The target was CdiI, a protein from Gammaproteobacteria.

Target sequence: MSSQPTLEEWNFQVLMLIQALVGAISANFRMIALLWDGDEWVLRFYLEESNEEDVEEIEDVVCQYTAYQGSSLRCRSELIVGRERLPGLSEVGRVVYRRRESFDI

Starting antibody Fv, with its heavy and light chains each numbered sequentially: VH: QVQLVQSGAEVKKPGASVKVSCKASGYTFTSYKMNWMRQAPGQGLEWMGWIRAKRSFTKYADKFQGRVTFTLDTSISTAYMELSRLRSDDTAVYYCARQNPLLGGALDYWGQGTLVTVSS VL: DVVMTQSPLSLPVTLGQPASISCRSSQSLVRILGKNRLHWYLQKPGQSPQLLIYKASERASGVPDRFSGSGSGTDFTLKISRVEAEDVGVYYCMQSRQPPFTFGQGTKLEIK

A model of the two together, with the target as the first chain:
């Protein structure tokens, strides 16, 4: 594989992830990003709190995302739980969702 | 109380289709996946797939892909499973069951089962 | 597909004695938060399956405490500390880690 996917490949993967996310995002989701680690696509989810229902939704998102594309897709998911400052939009791959954060933290 | 009530037994000829209903009560129907299983006489349980109204999320087991269709009528809290091009080895009891995400995806409530007999 | 293997397939037990059923998966059943997606069901004669144990070790509502589940990853056990007549039926393990969801072959528990 190339060291970086093309812009067209990135755009396609973002669209597939957005489709899979429709109706899956709760208030507990802080940020969702798509990354390429040099070998596979990484779906990264930032939650405020640990929550079993949201974990189940994440697994369904990943299942639906892979179902759009076929068996040659290489991907994994990552989960980060906490209230620490999120990375900036340019600091992690392609951000597809960022919750509006409260300023009174 | 959560309850799943299925339609009655069916007798079909090979090549026909069957549609089994599963009426849910006692919970928010659209929040849970409805799963379908079957059990051939004297055999174990086989998962056929799920459907969830929220996000229009449907998954079929590969062996049934192309022959099975799951639908919902949310106005009457009813799930349907239709299996087409029936064969004699489709003779089984068909079950619906609710999947509970808070129980790790366990099937916590089951319908009473619907016997479908396929004979020439 | 995840293959679920139960043993024994037939389990005659004397009333009041303990019983143990093994379930092994071909792949780890652990997901993101370290929770095992392994569940146990009892199908009594002529009835639908009913949930006994979820997430390997949690008893479902109304299930007597003589039933217990243990194990992690690929090896799981259901135990009945003292078998009663109402425990007769076929026990199934099931994985919900990934589609297709798969069941063990079943263990028929009988009173001898």
């Amino acid at each position: 594989m190339s060291s970086q996917p093309t812009l067209e490949e990135w755009n396609f993967q973002v669209l597939m992830l957005i489709q899979a996310l429709v109706g899956a995002i709760s208030a507990n989701f802080r940020m969702i990003a798509l990354l390429w680690d040099g070998d596979e696509w990484v779906l990264r989810f930032y939650l405020e709190e640990s929550n079993e229902e949201d974990v189940e939704e994440i697994e369904d998102v990943v299942c639906q995302y892979t179902a759009y594309q076929g068996s040659s897709l290489r991907c994994r998911s990552e989960l980060i739980v906490g209230r620490e400052r999120l990375p900036g939009l340019s600091e992690v791959g392609r951000v597809v969702y960022r919750r509006r954060e409260s300023f009174d933290i | 109380q959560v309850q799943l009530v299925q339609s009655g037994a069916e007798v079909k000829k090979p090549g026909a289709s069957v549609k089994v209903s599963c009426k849910a009560s006692g919970y928010t129907f659209t929040s849970y996946k409805m799963n379908w299983m079957r059990q051939a006489p004297g055999q174990g349980l086989e998962w056929m797939g799920w459907i969830r109204a929220k996000r229009s999320f449907t998954k079929y087991a590969d062996k049934f892909q192309g022959r099975v269709t799951f639908t919902l009528d949310t106005s009457i809290s009813t799930a349907y499973m239709e299996l087409s091009r029936l064969r004699s080895d489709d003779t089984a009891v068909y079950y619906c069951a609710r999947q509970n995400p808070l129980l790790g995806g366990a099937l916590d409530y089951w319908g009473q089962g619907t016997l479908v007999t396929v004979s020439s | 597909d995840v293959v679920m293997t139960q043993s024994p397939l037939s389990l005659p037990v004397t009333l009041g004695q303990p019983a143990s059923i093994s379930c092994r998966s071909s792949q780890s059943l652990v997901r993101i938060l370290g929770k095992n997606r392994l569940h146990w069901y009892l199908q009594k004669p002529g009835q639908s399956p009913q949930l006994l144990i979820y997430k390997a070790s949690e008893r479902a509502s109304g299930v007597p405490d003589r039933f217990s589940g243990s194990g992690s990853g690929t090896d799981f056990t259901l135990k009945i500390s003292r078998v009663e007549a109402e425990d007769v039926g076929v026990y199934y393990c099931m994985q919900s880690r990934q589609p297709p969801f798969t069941f063990g072959q079943g263990t028929k528990l009988e009173i001898k």

All structures and outcomes described here were computed with a structural model, and none was checked by experiment.

The first design carried heavy R52I and F57G. By the model's reckoning, it was a weaker binder than the starting Fv, which remained the current lead. Heavy Arg52 had formed salt bridges with target Glu57 and Asp60, while heavy Phe57 had rested against Asp60, Cys63 and Gln64 on the same helical stretch. The variant could not be placed reliably on the target. Losing the charge, the ring or both probably explained the decline.

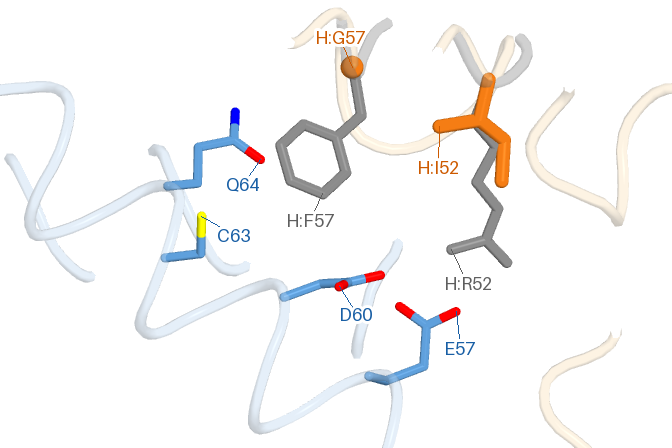
Heavy R52I and F57G are overlaid on the lead's pose near target Glu57, Asp60, Cys63 and Gln64, with old side chains gray, new ones orange and target residues blue. Here and below, any dashes link polar atoms that lie close in one sampled model; the text counts only contacts that most of the models share.

All told, the design with heavy F57K and light R37H was predicted to bind more weakly. Lysine replaced the flat ring of heavy Phe57 with a flexible, charged chain. Histidine, being short and mostly neutral, was unlikely to keep the salt bridge from light Arg37 to target Glu56. No dependable pose emerged, and the two effects could not be separated.

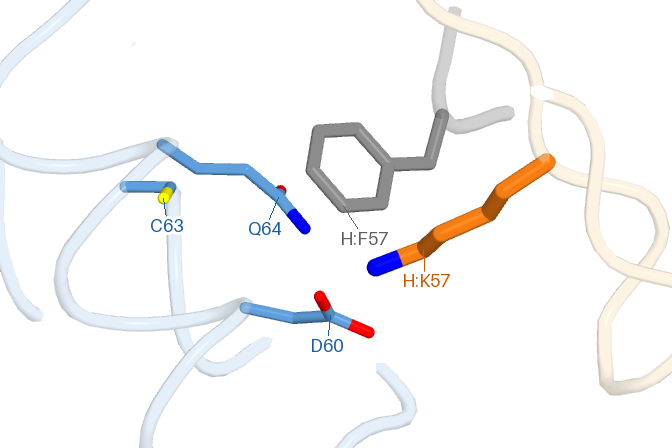
Heavy F57K is shown beside target Asp60, Cys63 and Gln64.

As a variant of the current lead, heavy R55K with F57N was a weaker predicted binder. Heavy Arg55 had hydrogen-bonded to the target's Ala20 backbone and to Gln64, lain along the Val22 to Ala24 loop, and paired with Glu57. Lysine kept the charge but lacked the broad guanidinium group that can serve several partners at once, and asparagine offered less surface than phenylalanine. Either could have mattered, as the new pose was uncertain.

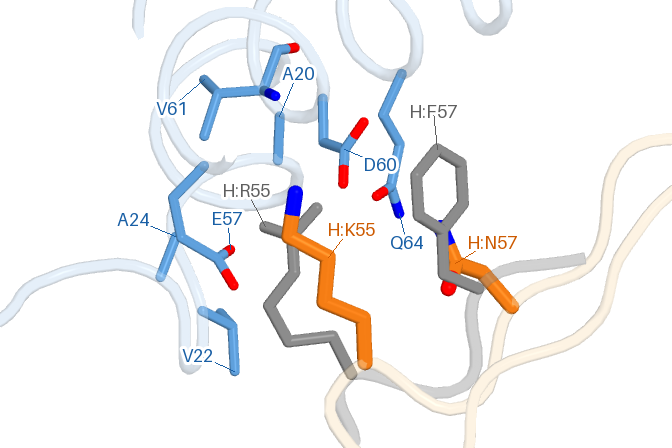
Heavy R55K and F57N are overlaid on the lead's pose near target Ala20, Glu57, Asp60 and Gln64.

Heavy R55E with light K55R gave, by the model's estimate, a weaker binder than the current lead. The binding mode was unresolved, but glutamate in place of heavy Arg55 would have faced the like charge of target Glu57. Light Lys55 had paired with target Glu52, as arginine could in principle also do, so the heavy mutation was the likelier cause.

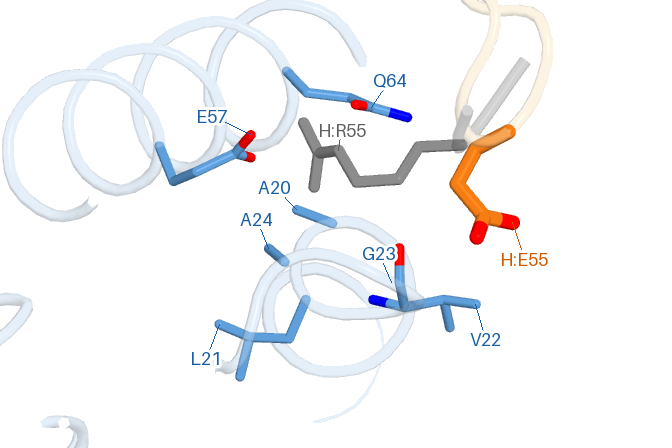
Heavy R55E is overlaid on the lead's pose near target Ala20 to Ala24, Glu57 and Gln64.

Overall, the design combining heavy R55K and light I32H was expected to bind more weakly. Light Ile32 had made a hydrophobic contact with target Leu79, for which polar histidine seemed a poorer partner. The hydrogen bonds of heavy Arg55 were also at risk again. The model settled on no clear arrangement, and neither mutation could be singled out.

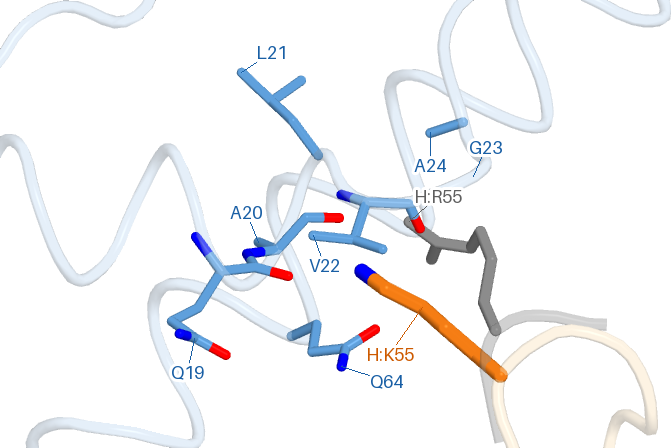
Heavy R55K is overlaid on the lead's pose near target Gln19 to Ala24 and Gln64.

Made on the current lead, light R31S with P99Q was about as effective a binder in the model, and was not carried forward. Light Arg31 had leaned on target Glu59 and formed a salt bridge with it, whereas serine only grazed it. Light position 99 stayed at the fringe, near target Cys63. Light Lys35 and Arg37 also lost their bridges to target Glu52 and Glu56. New contacts may have compensated: heavy Trp50 met target Asp60, heavy Arg55 hydrogen-bonded to the target's Val22 backbone, and light Ile32 reached target Val55.

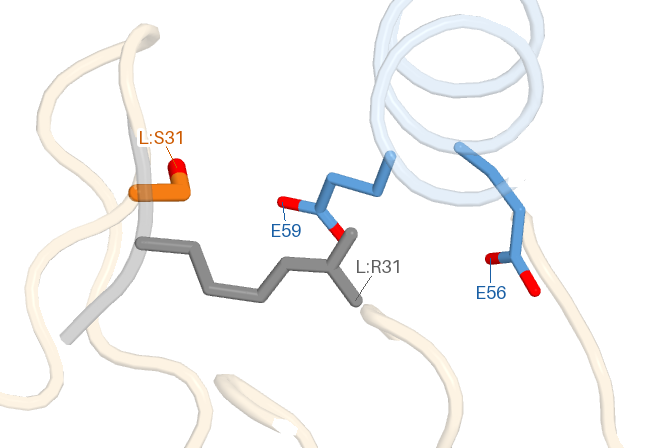
Light R31S is shown beside target Glu56 and Glu59.

By the model's reckoning, the light I32N and L33V design was a weaker binder than the current lead. Light Ile32 and Leu33 had both touched target Leu79, with Leu33 also covering target Val55. Making one polar and shortening the other plausibly uncovered this hydrophobic patch, though there was no trustworthy pose to confirm it.

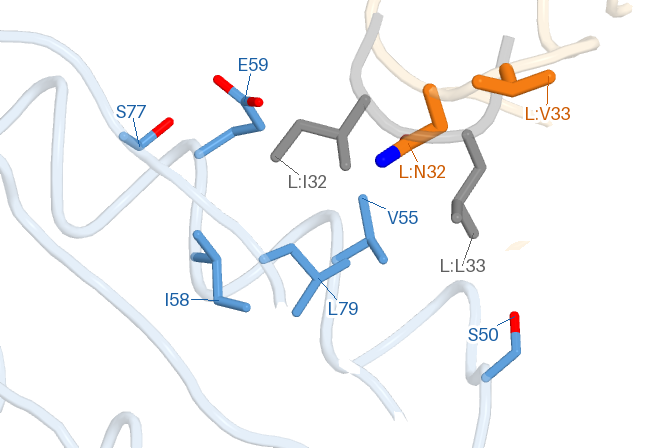
Light I32N and L33V are overlaid on the lead's pose near target Val55, Ile58 and Leu79.

Taken together, light R31K and I32L were predicted to bind the target more strongly, and this design became the current lead. Light Lys31 kept arginine's packing and salt bridge with target Glu59. Light Leu32 reached target Val55 and Ile58 as well as Leu79, isoleucine's only partner. Leucine branches farther from the backbone and may have fitted the patch better, but it was not tested alone.

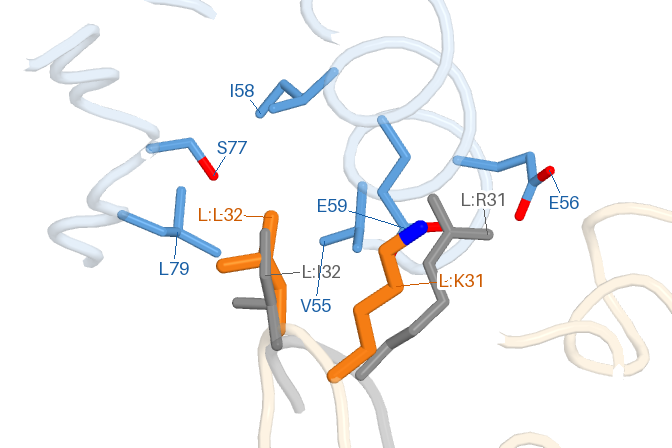
Light R31K and I32L are shown beside target Val55, Ile58, Glu59 and Leu79.

As a variant of that lead, heavy R52K with P101Y was a stronger predicted binder, and both mutations were carried forward. Heavy Lys52 preserved the salt bridges to target Glu57 and Asp60. Where heavy Pro101 had touched only target Glu56, tyrosine extended to Glu53 too. The broader ring may have outweighed the loss of light Arg37's bridge to target Glu56, although the lysine could also have contributed.

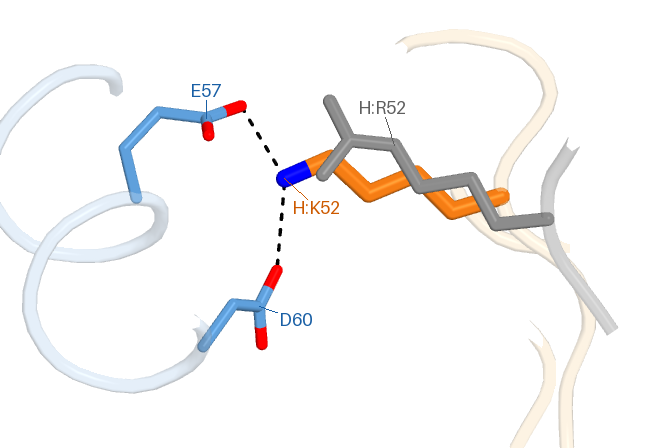
Heavy R52K is shown beside target Glu57 and Asp60.

In the model's judgment, heavy Y101K was a weaker binder than the current lead. Lysine still lay against target Glu53 and Glu56 and added a salt bridge to Glu57, while heavy Lys59 lost its contact with target Cys63. This single mutation suggested that tyrosine's ring was worth more here than another positive charge, even on an acidic surface.

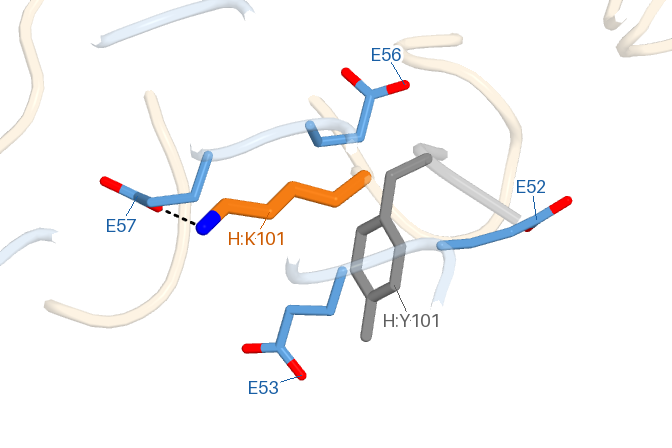
Heavy Y101K is shown beside target Glu52, Glu53, Glu56 and Glu57.

All told, the heavy R55D design was computed to bind far more weakly, and it had no reliable pose. Aspartate was probably too short to follow arginine to the target's Gly23 and Ala24, and could not donate its hydrogen bonds to Ala20 and Gln64. It would also have turned an attraction to target Glu57 into a repulsion.

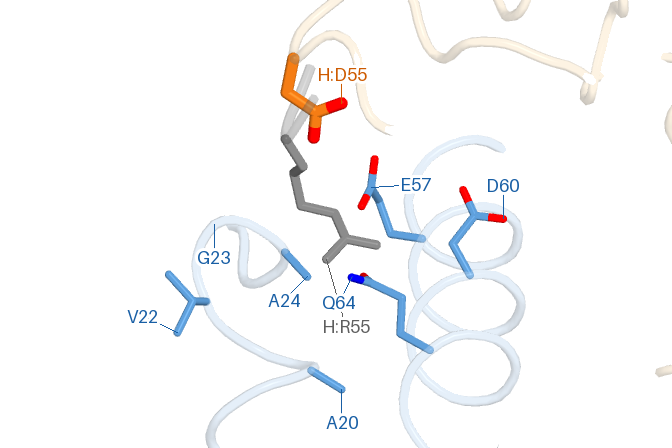
Heavy R55D is overlaid on the lead's pose near target Ala20, Gly23, Ala24, Glu57 and Gln64.

Built on the current lead, heavy R55L with F57G was a far weaker predicted binder. Leucine could supply none of heavy Arg55's polar bonds, and glycine left no side chain where heavy Phe57 had covered target Asp60, Cys63 and Gln64. The model could not position the variant with confidence, consistent with the removal of two neighboring anchors.

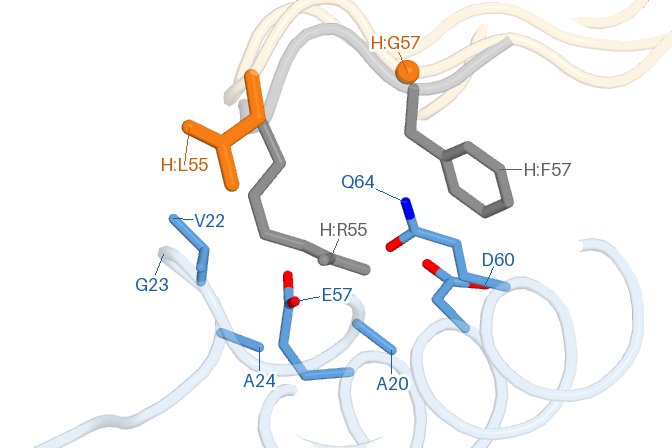
Heavy R55L and F57G are overlaid on the lead's pose near target Ala20, Glu57, Asp60 and Gln64.

By the model's estimate, heavy Y101H with light L33H was a far weaker binder than the current lead. Heavy His101 kept tyrosine's contacts with target Glu53 and Glu56 and gained a hydrogen bond to the latter. Light His33 held on to target Leu79 but lost Val55, and light Leu32 came away from target Ile58. Poorer hydrophobic packing was a plausible cause, though the smaller ring at heavy 101 may have shared the blame.

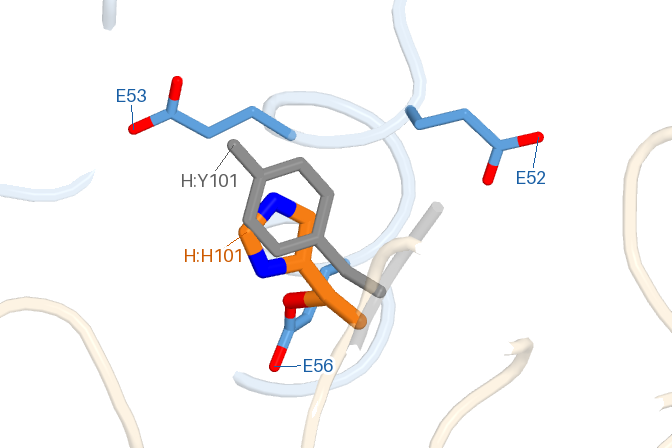
Heavy Y101H is shown beside target Glu52, Glu53 and Glu56.

On its own, heavy F57N was expected to bind the target far more weakly. No convincing complex emerged, but small, polar asparagine presumably could not replace the ring lying across target Asp60, Cys63 and Gln64. This isolated a position previously changed only in pairs, and agreed with the decline in each of those designs.

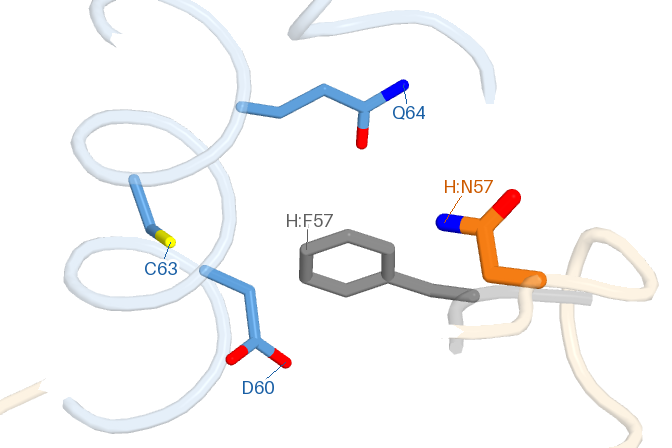
Heavy F57N is shown beside target Asp60, Cys63 and Gln64.

As a variant of the current lead, light K31D was a stronger binder in the model, and took over as lead. Light Lys31 had rested against target Glu59, whereas aspartate made no lasting target contact. Light Arg97 gained a salt bridge to Glu59 as light Arg37 lost one. Light Leu32 also lost target Val55, and light Lys35 its bridge to target Glu52. The new acid may have rearranged nearby basic side chains, but the contacts did not clearly explain the gain.

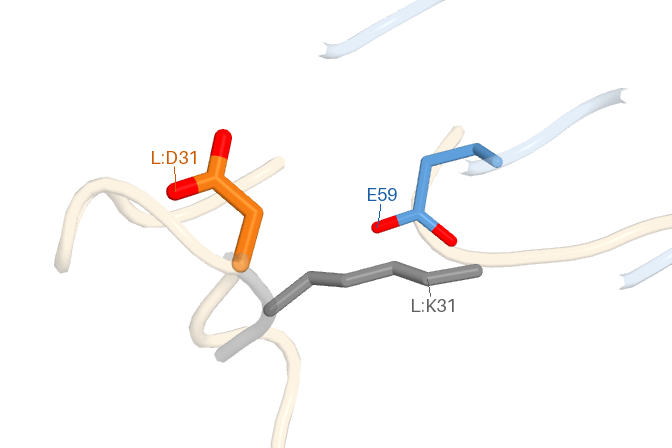
Light K31D is shown beside target Glu59.

By the model's reckoning, the heavy K33Q and K59S design was a far weaker binder than the current lead. Heavy Lys33 had formed a salt bridge with target Asp60, which neutral glutamine only brushed. Serine scarcely reached target Cys63, where heavy Lys59 had rested. These losses apparently outweighed the renewed contacts of light Leu32 with target Val55 and light Arg37 with target Glu56.

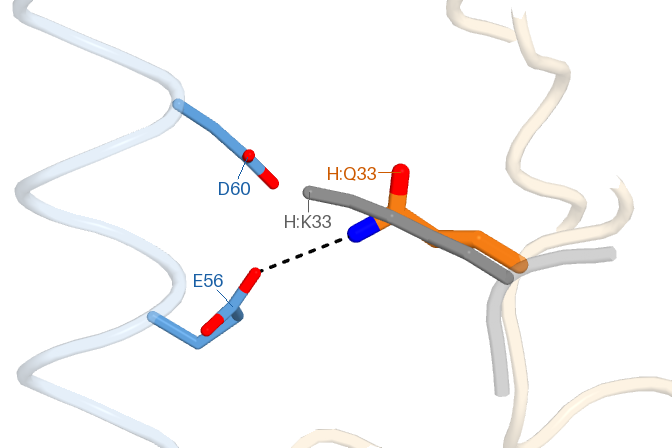
Heavy K33Q is shown beside target Glu56 and Asp60.

The top-ranked design carried heavy R52K and P101Y with light R31D and I32L. Its predicted binding was far better than that of the starting Fv, and its interface was modelled with moderate confidence.

Final sequence: VH: QVQLVQSGAEVKKPGASVKVSCKASGYTFTSYKMNWMRQAPGQGLEWMGWIKAKRSFTKYADKFQGRVTFTLDTSISTAYMELSRLRSDDTAVYYCARQNYLLGGALDYWGQGTLVTVSS VL: DVVMTQSPLSLPVTLGQPASISCRSSQSLVDLLGKNRLHWYLQKPGQSPQLLIYKASERASGVPDRFSGSGSGTDFTLKISRVEAEDVGVYYCMQSRQPPFTFGQGTKLEIK

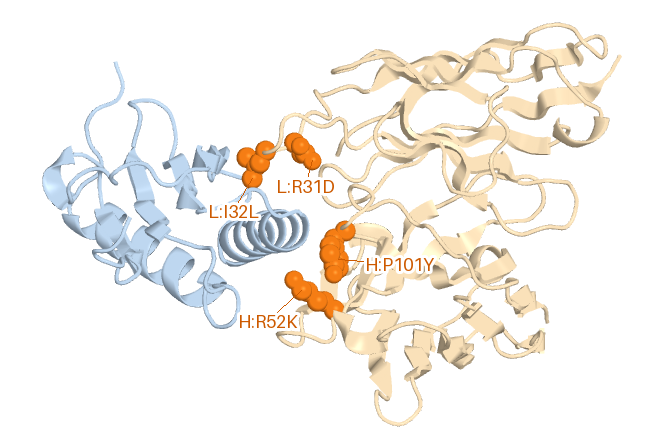
The final complex is shown with the target pale blue, the binder pale orange and the side chains that differ from the start as orange spheres.

The predictions favored a binder that met the target's acidic helical face with well-placed positive charges. In the final design, heavy Lys33 and Lys52 paired with target Asp60, and heavy Lys52 and Arg55 with target Glu57. Heavy Lys54, light Lys55 and light Arg97 paired with target Glu53, Glu52 and Glu59, respectively. The clearest preferences were for arginine at heavy 55, linking the helix to the neighboring loop, and phenylalanine at heavy 57, which shared target Cys63 with heavy Lys59. Tyrosine suited heavy 101, and leucines at light 32 and 33 suited the hydrophobic patch around target Val55 and Leu79.

The predictions disfavored replacing heavy Arg55 or Phe57, removing heavy Lys33 and Lys59 together, and designs with polar residues at light 32 or 33. Positive charge was not favored everywhere: lysine ranked below tyrosine at heavy 101 and below aspartate at light 31.